Redesigning an antibody Fv against an archaeal DsrE family protein

Target: MAEDVLIVLNDAPYGTEKSYNGLRLAITLQARSNSVKVFLMADSVSCGLPKQETPPGYYNIGEMLERVLAKGGRVAACGSCMKARGLTVEGLVKGIEQGSMALLSEWTEKCGKIHSF

Starting Fv: VH: DVQLQESGPSLVKPSQTLSLTCSVTGDGIRFFELSWIRKFPGNRLEYMGFVYHDGDTYYNPSLKSRISITRDTSKNQYYLDLNSVTTEDTATYYCANKDLKYWGQGTLVTVSA VL: DIVLTQSPATLSVTPGNSVSLSCRASQSIGKALHWYQQKSHESPRLLIKYADRSMSGIPSRFSGSGSGTDFTLSINSVETEDFGMYFCQQDWDNNPTFGGGTKLEIK

This is the structural model for those sequences.
Amino acid sequence: MAEDVLIVLNDAPYGTEKSYNGLRLAITLQARSNSVKVFLMADSVSCGLPKQETPPGYYNIGEMLERVLAKGGRVAACGSCMKARGLTVEGLVKGIEQGSMALLSEWTEKCGKIHSF
Amino acid sequence: DVQLQESGPSLVKPSQTLSLTCSVTGDGIRFFELSWIRKFPGNRLEYMGFVYHDGDTYYNPSLKSRISITRDTSKNQYYLDLNSVTTEDTATYYCANKDLKYWGQGTLVTVSA
Amino acid sequence: DIVLTQSPATLSVTPGNSVSLSCRASQSIGKALHWYQQKSHESPRLLIKYADRSMSGIPSRFSGSGSGTDFTLSINSVETEDFGMYFCQQDWDNNPTFGGGTKLEIK
Repeated sequence: MAEDVLIVLNDAPYGTEKSYNGLRLAITLQARSNSVKVFLMADSVSCGLPKQETPPGYYNIGEMLERVLAKGGRVAACGSCMKARGLTVEGLVKGIEQGSMALLSEWTEKCGKIHSF
Repeated sequence: DVQLQESGPSLVKPSQTLSLTCSVTGDGIRFFELSWIRKFPGNRLEYMGFVYHDGDTYYNPSLKSRISITRDTSKNQYYLDLNSVTTEDTATYYCANKDLKYWGQGTLVTVSA
Repeated sequence: DIVLTQSPATLSVTPGNSVSLSCRASQSIGKALHWYQQKSHESPRLLIKYADRSMSGIPSRFSGSGSGTDFTLSINSVETEDFGMYFCQQDWDNNPTFGGGTKLEIK
């Protein structure tokens, strides 16, 4: 059955594999016809930066986020977390929404399953 | 950059197993994930399956009973086995990364008696 | 399986003119549609990902558009090196599929 799934990311890209694994789950859930929401908190807001380039045999967090968006998922980045790091939502991959604790609360209430990475 | 190269026999008899190797070289291949694709005469492309960097596989349902994709991470080699081939398996076989961005040159395999 | 129908099957064009190639999906696939070029005796070359994102190193005369079920690859001012086969490919689900291709040939 299709589900509305919330995935919260906390870690910076490429420092650990946590953001990669969270996005891999998001993508796999979409392939199984689930609706996915990804919320970027803390250091993970930098996952949304454009023009990320990794070696060809290595994963690319920015591209994985683009894939989530391309398949109808929603991605939001915590506004205060971005501000603390000198980032704006306009500086992120197109389609990423500015998020807030209010939005995260709404998604938490409405999504049937929640995973945090 | 990454280079992929297919190798194996160009002729296989019906009912035998088609076995191909893809050798992967280049930078940053720790998380490399490999796909196999084939192109039939008449320009029809078919995705066959892939292997995740952790070893899990996915196979096209039409091939699931006959296909096996394996790997040897110490050699950076990936293997395709397709059992019980018929003349309808004649195709050019490609390996590629999971995103289908980096492709090998392709190898023609003919299945005939 | 998600079926991708490409039209036309063959498109004859004089270099310098512009063309559009069509790909239609049997169900909505969002923007999970990608375009490839394959010239004779070469491997497929990824041109466009996610309907409209051009890959690095692809000439600006190539562009993509569409979402849902209808997608277009546009080539402005076709050059002689552009002749060959063009395929669309979807990866909306775990079973990626390709369209039947459009052959772009010199008129």

The site combines helical residues, including Tyr20, Arg24, Ala31, Glu63, Glu66, Arg67, Ala70 and Lys71, with loop residues such as Glu17 and the stretch from Pro55 to Tyr59. Target residues have no prefix, while H: and L: mark the antibody's heavy and light chains, each numbered sequentially. All structures and binding effects are computed, and none has been tested experimentally.

Each design is built on the parent, the best sequence so far. Its replacements are carried forward only if it becomes the new parent.

1. At the start, H:Lys98 has no steady contact, H:Asp99 sits near like-charged Glu63, and L:Arg53 forms a salt bridge with Glu66. Does H:K98M + H:D99N + L:R53Q outperform the parent at binding? Prediction: no, they perform alike. H:Met98 and H:Asn99 hold no steady contact, and L:Gln53 only grazes Glu66. Relief of the repulsion and new salt bridges (L:Lys49 to Glu66, H:Asp56 to Arg24) may offset the lost one.

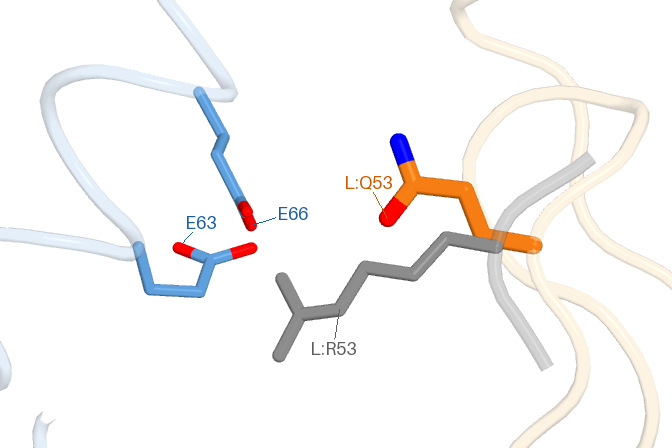
L:R53Q near Glu63 and Glu66, with the old side chain gray, the new one orange and target residues blue. Here and below, any dashes link polar atoms that lie close in one sampled model; the text counts only contacts that most of the models share.

2. L:Arg53 pairs with Glu66, while L:Trp92 packs against Lys71 and shares a backbone hydrogen bond with it. Is L:R53K + L:W92M an upgrade? Prediction: yes, an upgrade, and the new parent. L:Lys53 rests against Glu66, whose salt bridge passes to L:Lys49. L:Met92 keeps both Lys71 contacts, and its flexible chain may suit the lysine's hydrocarbon stem, though either replacement could account for the gain.

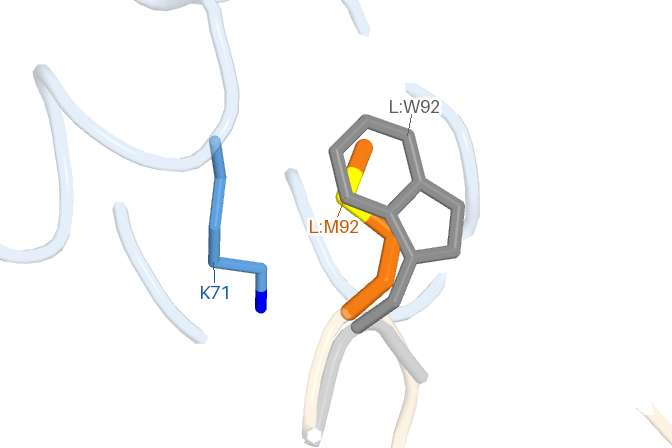
L:W92M beside Lys71.

3. H:Phe32 lies against Gly57 with a backbone hydrogen bond, H:Tyr102 packs on Pro56, and L:Asp93 brushes Ala31. How does H:F32L + H:Y102F + L:D93I stack up against the parent? Prediction: behind it. H:Phe102 and L:Ile93 make much the same contacts as before. H:Leu32 keeps the hydrogen bond but loses the packing, perhaps because a flat ring covers glycine better.

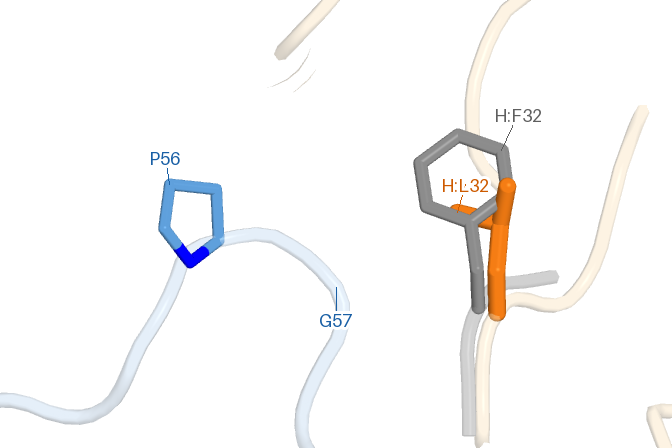
H:F32L near Pro56 and Gly57.

4. L:Met92 holds Lys71, and L:Asp93 is at the edge of Ala31. Does L:M92L + L:D93V show enhanced affinity? Prediction: no, greatly diminished. L:Leu92 only skims Ala31 and Lys71, and L:Val93 only skims Ala31. L:Lys31 also releases Ala70, and L:Asp91 loses its salt bridge to Arg67. Two adjacent branched side chains may unsettle CDR-L3, loosening the light chain's wider grip.

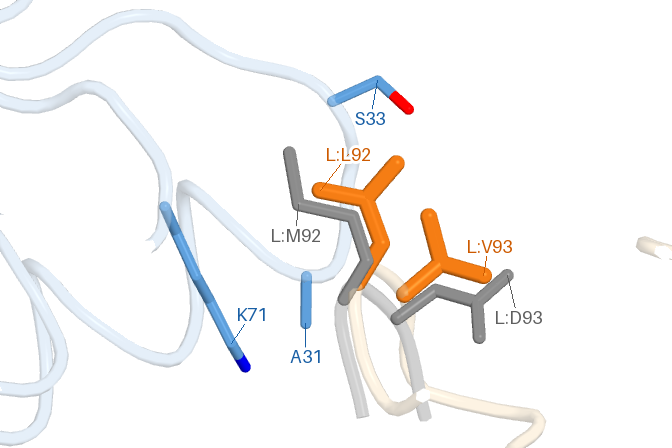
L:M92L + L:D93V with Ala31, Ser33 and Lys71.

5. H:Phe31 nestles among Glu17, Tyr20, Tyr58 and Tyr59, H:Asp54 pairs with Arg24, and L:Tyr50 covers Glu66, Arg67 and Ala70. Is H:F31L + H:D54N + L:Y50D a weaker or stronger partner? Prediction: weaker, it appears. H:Leu31 packs against only Tyr58 and Tyr59, neutral H:Asn54 loses its salt bridge, and CDR-H1's backbone bonds to Gly57 disappear. L:Asp50 gains a salt bridge to Arg67, apparently too little to repay these losses.

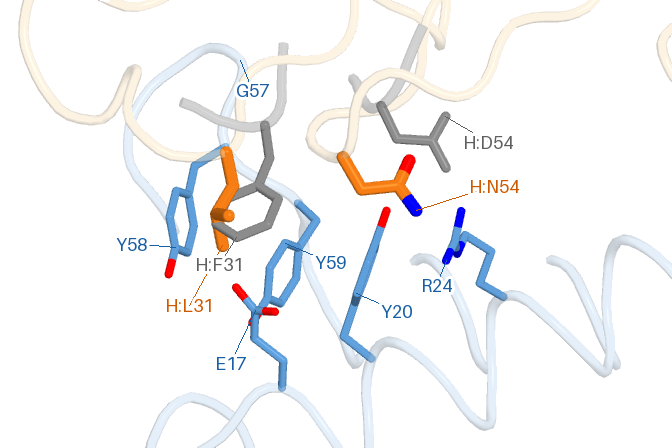
H:F31L + H:D54N with Glu17, Tyr20, Arg24, Gly57, Tyr58 and Tyr59.

6. H:Asp56 grazes Arg24, L:Lys53 rests on Glu66, and L:Met92 holds Lys71. After H:D56E + L:K53R + L:M92F, does the antibody bind more or less avidly? Prediction: less avidly, it seems. H:Glu56 remains marginal, and L:Phe92 preserves the Lys71 contacts. L:Arg53 takes the Glu66 salt bridge back from L:Lys49. Restoring arginine here and a ring at L:92 may simply undo the gain of design 2.

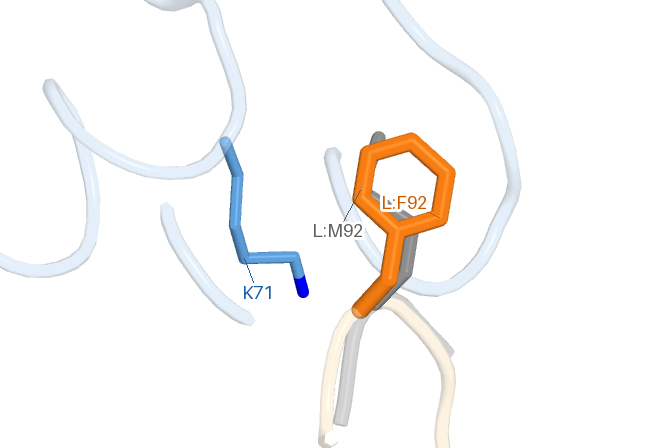
L:M92F beside Lys71.

7. H:Tyr52 brushes Arg24 and Thr28, H:Tyr102 packs on Pro56, and L:Asp91 has a salt bridge and a backbone hydrogen bond with Arg67. Does H:Y52F + H:Y102V + L:D91E outperform the parent? Prediction: no, it underperforms. H:Phe52 has no steady contact, and H:Val102 hardly reaches Pro56. The longer L:Glu91 retains the salt bridge but trades the hydrogen bond for packing. That trade, or losing the ring against proline, could explain the decline.

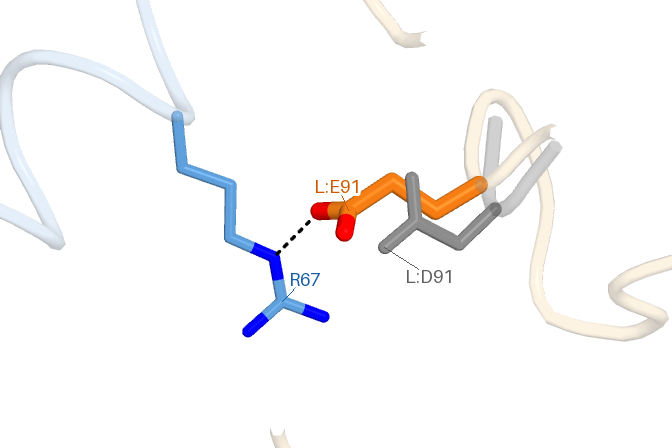
L:D91E beside Arg67.

8. H:Gly28 makes backbone hydrogen bonds with Gly57 and Tyr58, L:Met92 holds Lys71, and L:Asn95 has no steady contact. Is H:G28S + L:M92F + L:N95S an upgrade? Prediction: no, a downgrade. H:Ser28 loses both bonds, L:Phe92 keeps the Lys71 contacts, and L:Ser95 stays clear of the target. The lost bonds may matter, but phenylalanine at L:92, shared with design 6, is also a suspect.

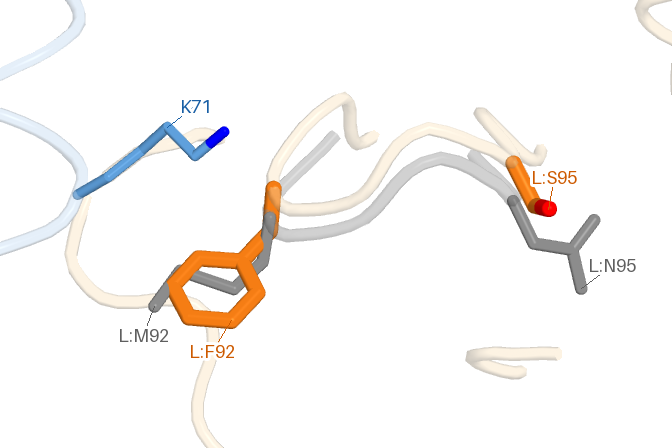
L:M92F + L:N95S, with Lys71 drawn.

9. H:Phe31 and H:Phe32 pack against the tyrosine cluster and Gly57 respectively, each with a backbone bond to Gly57, while H:Tyr58 has no steady contact. How does H:F31R + H:F32K + H:Y58D stack up? Prediction: far behind the parent. H:Arg31 gains a salt bridge to Glu17 and hydrogen bonds to Tyr14 and Tyr59. H:Lys32 still touches Gly57, and H:Asp58 contacts nothing steadily. However, H:28, H:31 and H:32 all lose their backbone bonds, and H:Glu33 replaces H:His53 in bonding to Tyr20. Charges probably fit this aromatic patch poorly.

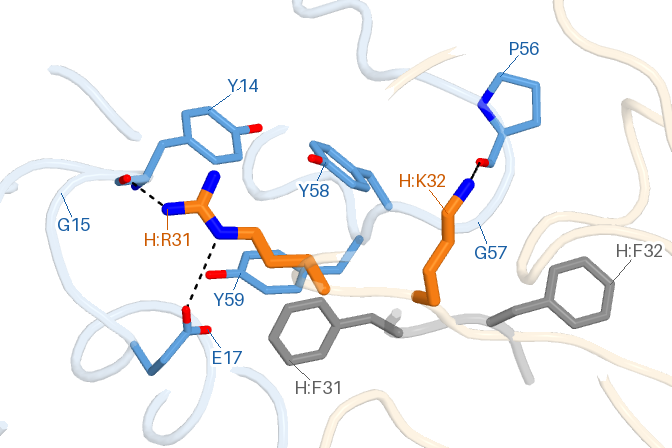
H:F31R + H:F32K with Tyr14, Glu17 and Pro56 through Tyr59.

10. H:Ile29 packs on Gly57, H:Phe31 sits in the tyrosine cluster, and L:Tyr50 spans Glu66, Arg67 and Ala70. Does H:I29Y + H:F31Y + L:Y50W show enhanced affinity? Prediction: no, sharply diminished. H:Tyr29 loses contact, and H:Tyr31 hydrogen-bonds to Glu17 but leaves Tyr20 and Tyr58. L:Trp50 gives up Glu66, and H:Gly28 loses its backbone bonds. The extra bulk may spoil a close fit.

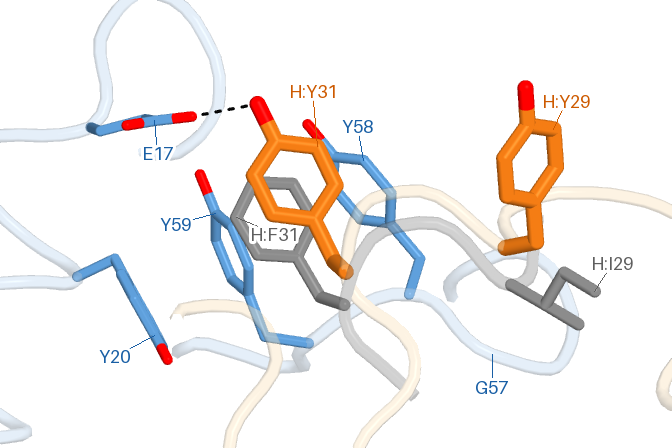
H:F31Y + H:I29Y with Glu17, Tyr20, Gly57, Tyr58 and Tyr59.

11. H:Gly28 bonds to the backbone of Gly57 and Tyr58, while H:His53 packs against and hydrogen-bonds to Tyr20. Is H:G28A + H:H53L a weaker or stronger partner? Prediction: apparently weaker. H:Ala28 packs on Pro55 and Tyr58, and H:Leu53 on Tyr20 and Tyr59, but neither keeps its hydrogen bonding. H:Phe31 and H:Phe32 lose their bonds to Gly57 too. The added nonpolar contact seems insufficient compensation.

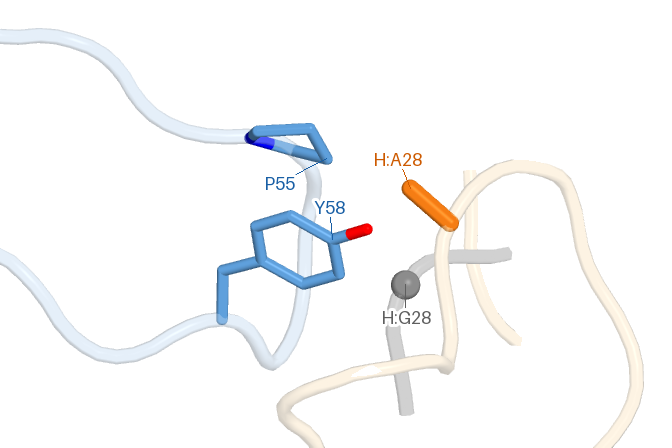
H:G28A beside Pro55 and Tyr58.

12. H:Gly28 bonds to the target's loop, H:Asp99 lies near Glu63, and L:Gly30 only just meets Ala70. After H:G28S + H:D99N + L:G30Y, is binding more or less avid? Prediction: more avid, it seems, making this the new parent. H:Ser28 only brushes Gly57, H:Asn99 removes the like-charge pairing, and L:Tyr30 packs on Lys71 and Gly72. The first two appeared in designs 8 and 1 without a gain, so the tyrosine's added surface is a plausible, though not isolated, cause.

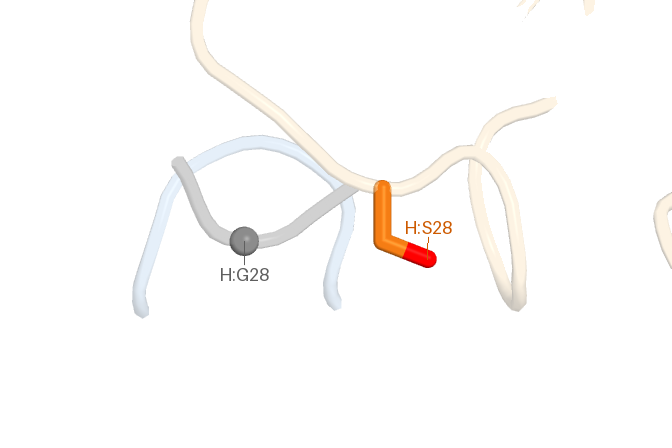
H:G28S, with the earlier antibody laid onto the new pose and no target residue close enough to draw.

13. In this parent, H:Tyr52 packs on Arg24, while H:Ile29 and H:Lys101 have no steady contact. Does H:I29L + H:Y52T + H:K101D outperform it? Prediction: yes, it outperforms and becomes the parent. Direct contacts do not explain this, since H:Leu29 only grazes Gly57 and the other two touch nothing steadily. The loops may settle differently: H:Ser28 now packs on Tyr58 and L:Ala32 bonds to Ala70's backbone, although H:Phe31 and H:Phe32 each lose a Gly57 contact.

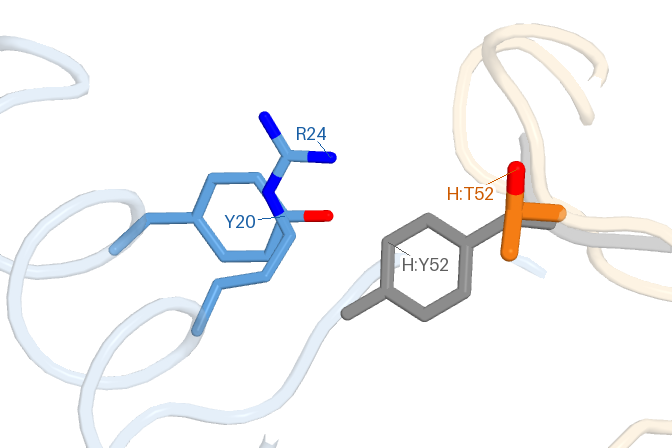
H:Y52T near Tyr20 and Arg24.

14. H:Ser28 packs on Pro55 and Tyr58 and bonds to the latter's backbone, L:Ala32 bonds to Ala70's backbone, and L:Met92 holds Lys71. Is H:S28P + L:A32M + L:M92Y an upgrade? Prediction: no, a large downgrade. H:Pro28, which lacks a backbone NH and restricts loop shape, merely brushes Pro56. L:Met32 exchanges its hydrogen bond for packing on Arg67, Ala70 and Lys71, while L:Tyr92 keeps the Lys71 contacts. The lost backbone pairing may outweigh the contacts gained.

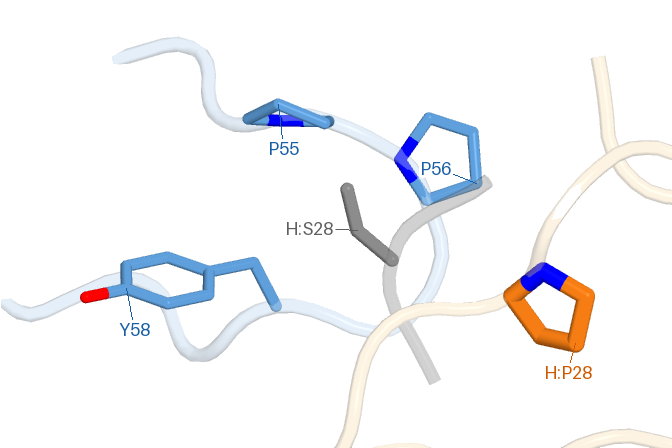
H:S28P with Pro55, Pro56 and Tyr58.

15. H:Ser28 meets Pro55 and Tyr58, L:Tyr30 covers Lys71 and Gly72, and L:Ala32 bonds to Ala70. How does H:S28P + L:Y30K + L:A32K stack up? Prediction: far behind the parent. Modelling finds no reliable binding arrangement, so the new contacts are unknown. Two added lysines near Arg67 and Lys71 could be repelled, and the proline may again disturb CDR-H1.

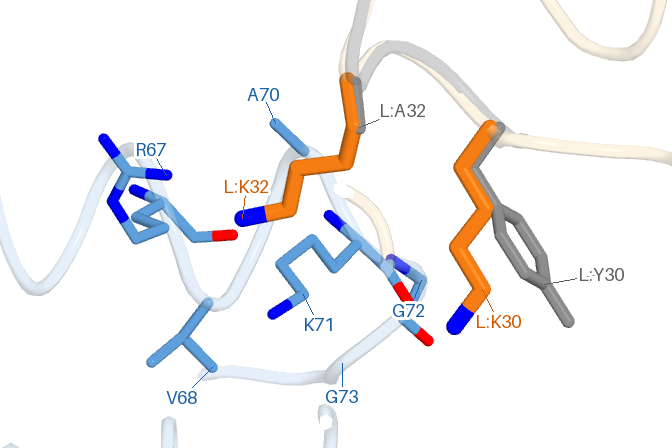
L:Y30K + L:A32K laid onto the parent's pose, with Arg67, Ala70, Lys71 and Gly72.

16. H:Asn99 hydrogen-bonds to Arg67, and L:Asp91 forms a salt bridge with it. L:Tyr50 hydrogen-bonds to Glu63 and Arg67 and also covers Glu66 and Ala70. Does H:N99I + L:Y50V + L:D91F show enhanced affinity? Prediction: no, greatly diminished. H:Ile99 loses contact, L:Val50 grazes Ala70, and L:Phe91 packs against it. The antibody shifts, costing heavy-chain contacts with Tyr58 and Glu17. Stripping Arg67 of these polar partners probably removes an anchor.

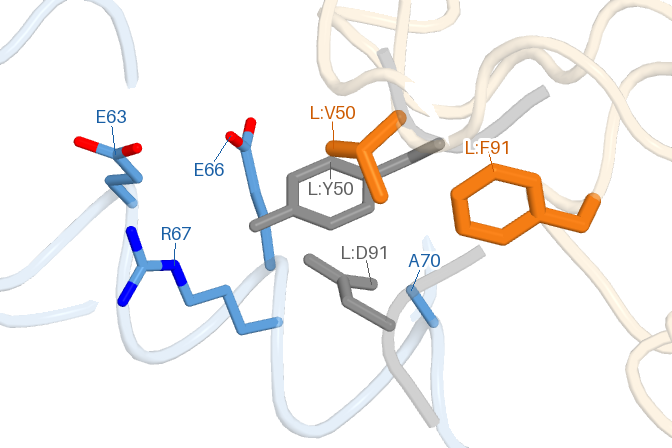
L:Y50V + L:D91F with Glu63, Glu66, Arg67 and Ala70.

Design 13 is the best overall, with a confidently modelled interface and far better predicted binding than the start. It carries H:G28S + H:I29L + H:Y52T + H:D99N + H:K101D + L:G30Y + L:R53K + L:W92M.

Final Fv: VH: DVQLQESGPSLVKPSQTLSLTCSVTGDSLRFFELSWIRKFPGNRLEYMGFVTHDGDTYYNPSLKSRISITRDTSKNQYYLDLNSVTTEDTATYYCANKNLDYWGQGTLVTVSA VL: DIVLTQSPATLSVTPGNSVSLSCRASQSIYKALHWYQQKSHESPRLLIKYADKSMSGIPSRFSGSGSGTDFTLSINSVETEDFGMYFCQQDMDNNPTFGGGTKLEIK

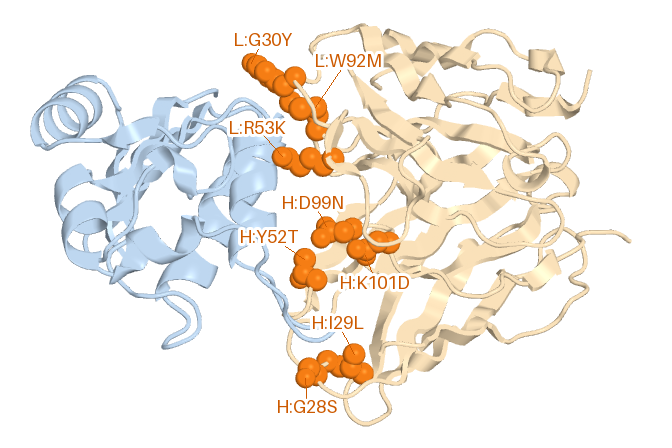
The final complex, with the target pale blue, the antibody pale orange and side chains that differ from the start as orange spheres.

What does this target want from a binder? Along Pro55 to Tyr59, the predictions favor backbone pairing with CDR-H1, a small residue at H:28, phenylalanines at H:31 and H:32, and a ring at H:102 against Pro56. Nearby, they favor complementary polar partners: H:Arg30 for Glu17, H:His53 for Tyr20 and H:Asp54 for Arg24.

On the helix from Glu63 to Lys71, they favor surrounding Arg67 with acidic L:Asp91, neutral H:Asn99 and the ring and hydroxyl of L:Tyr50. L:Lys49 and L:Lys53 attend Glu66, L:Lys31 and small L:Ala32 pair with Ala70's backbone, and L:Tyr30 and flexible L:Met92 pack against Lys71.

The predictions disfavor proline at H:28, charges at H:31 and H:32, extra lysines near Lys71, leucine or rings at L:92, and nonpolar replacements around Arg67. Every design changes several residues, so these preferences are inferences from combinations.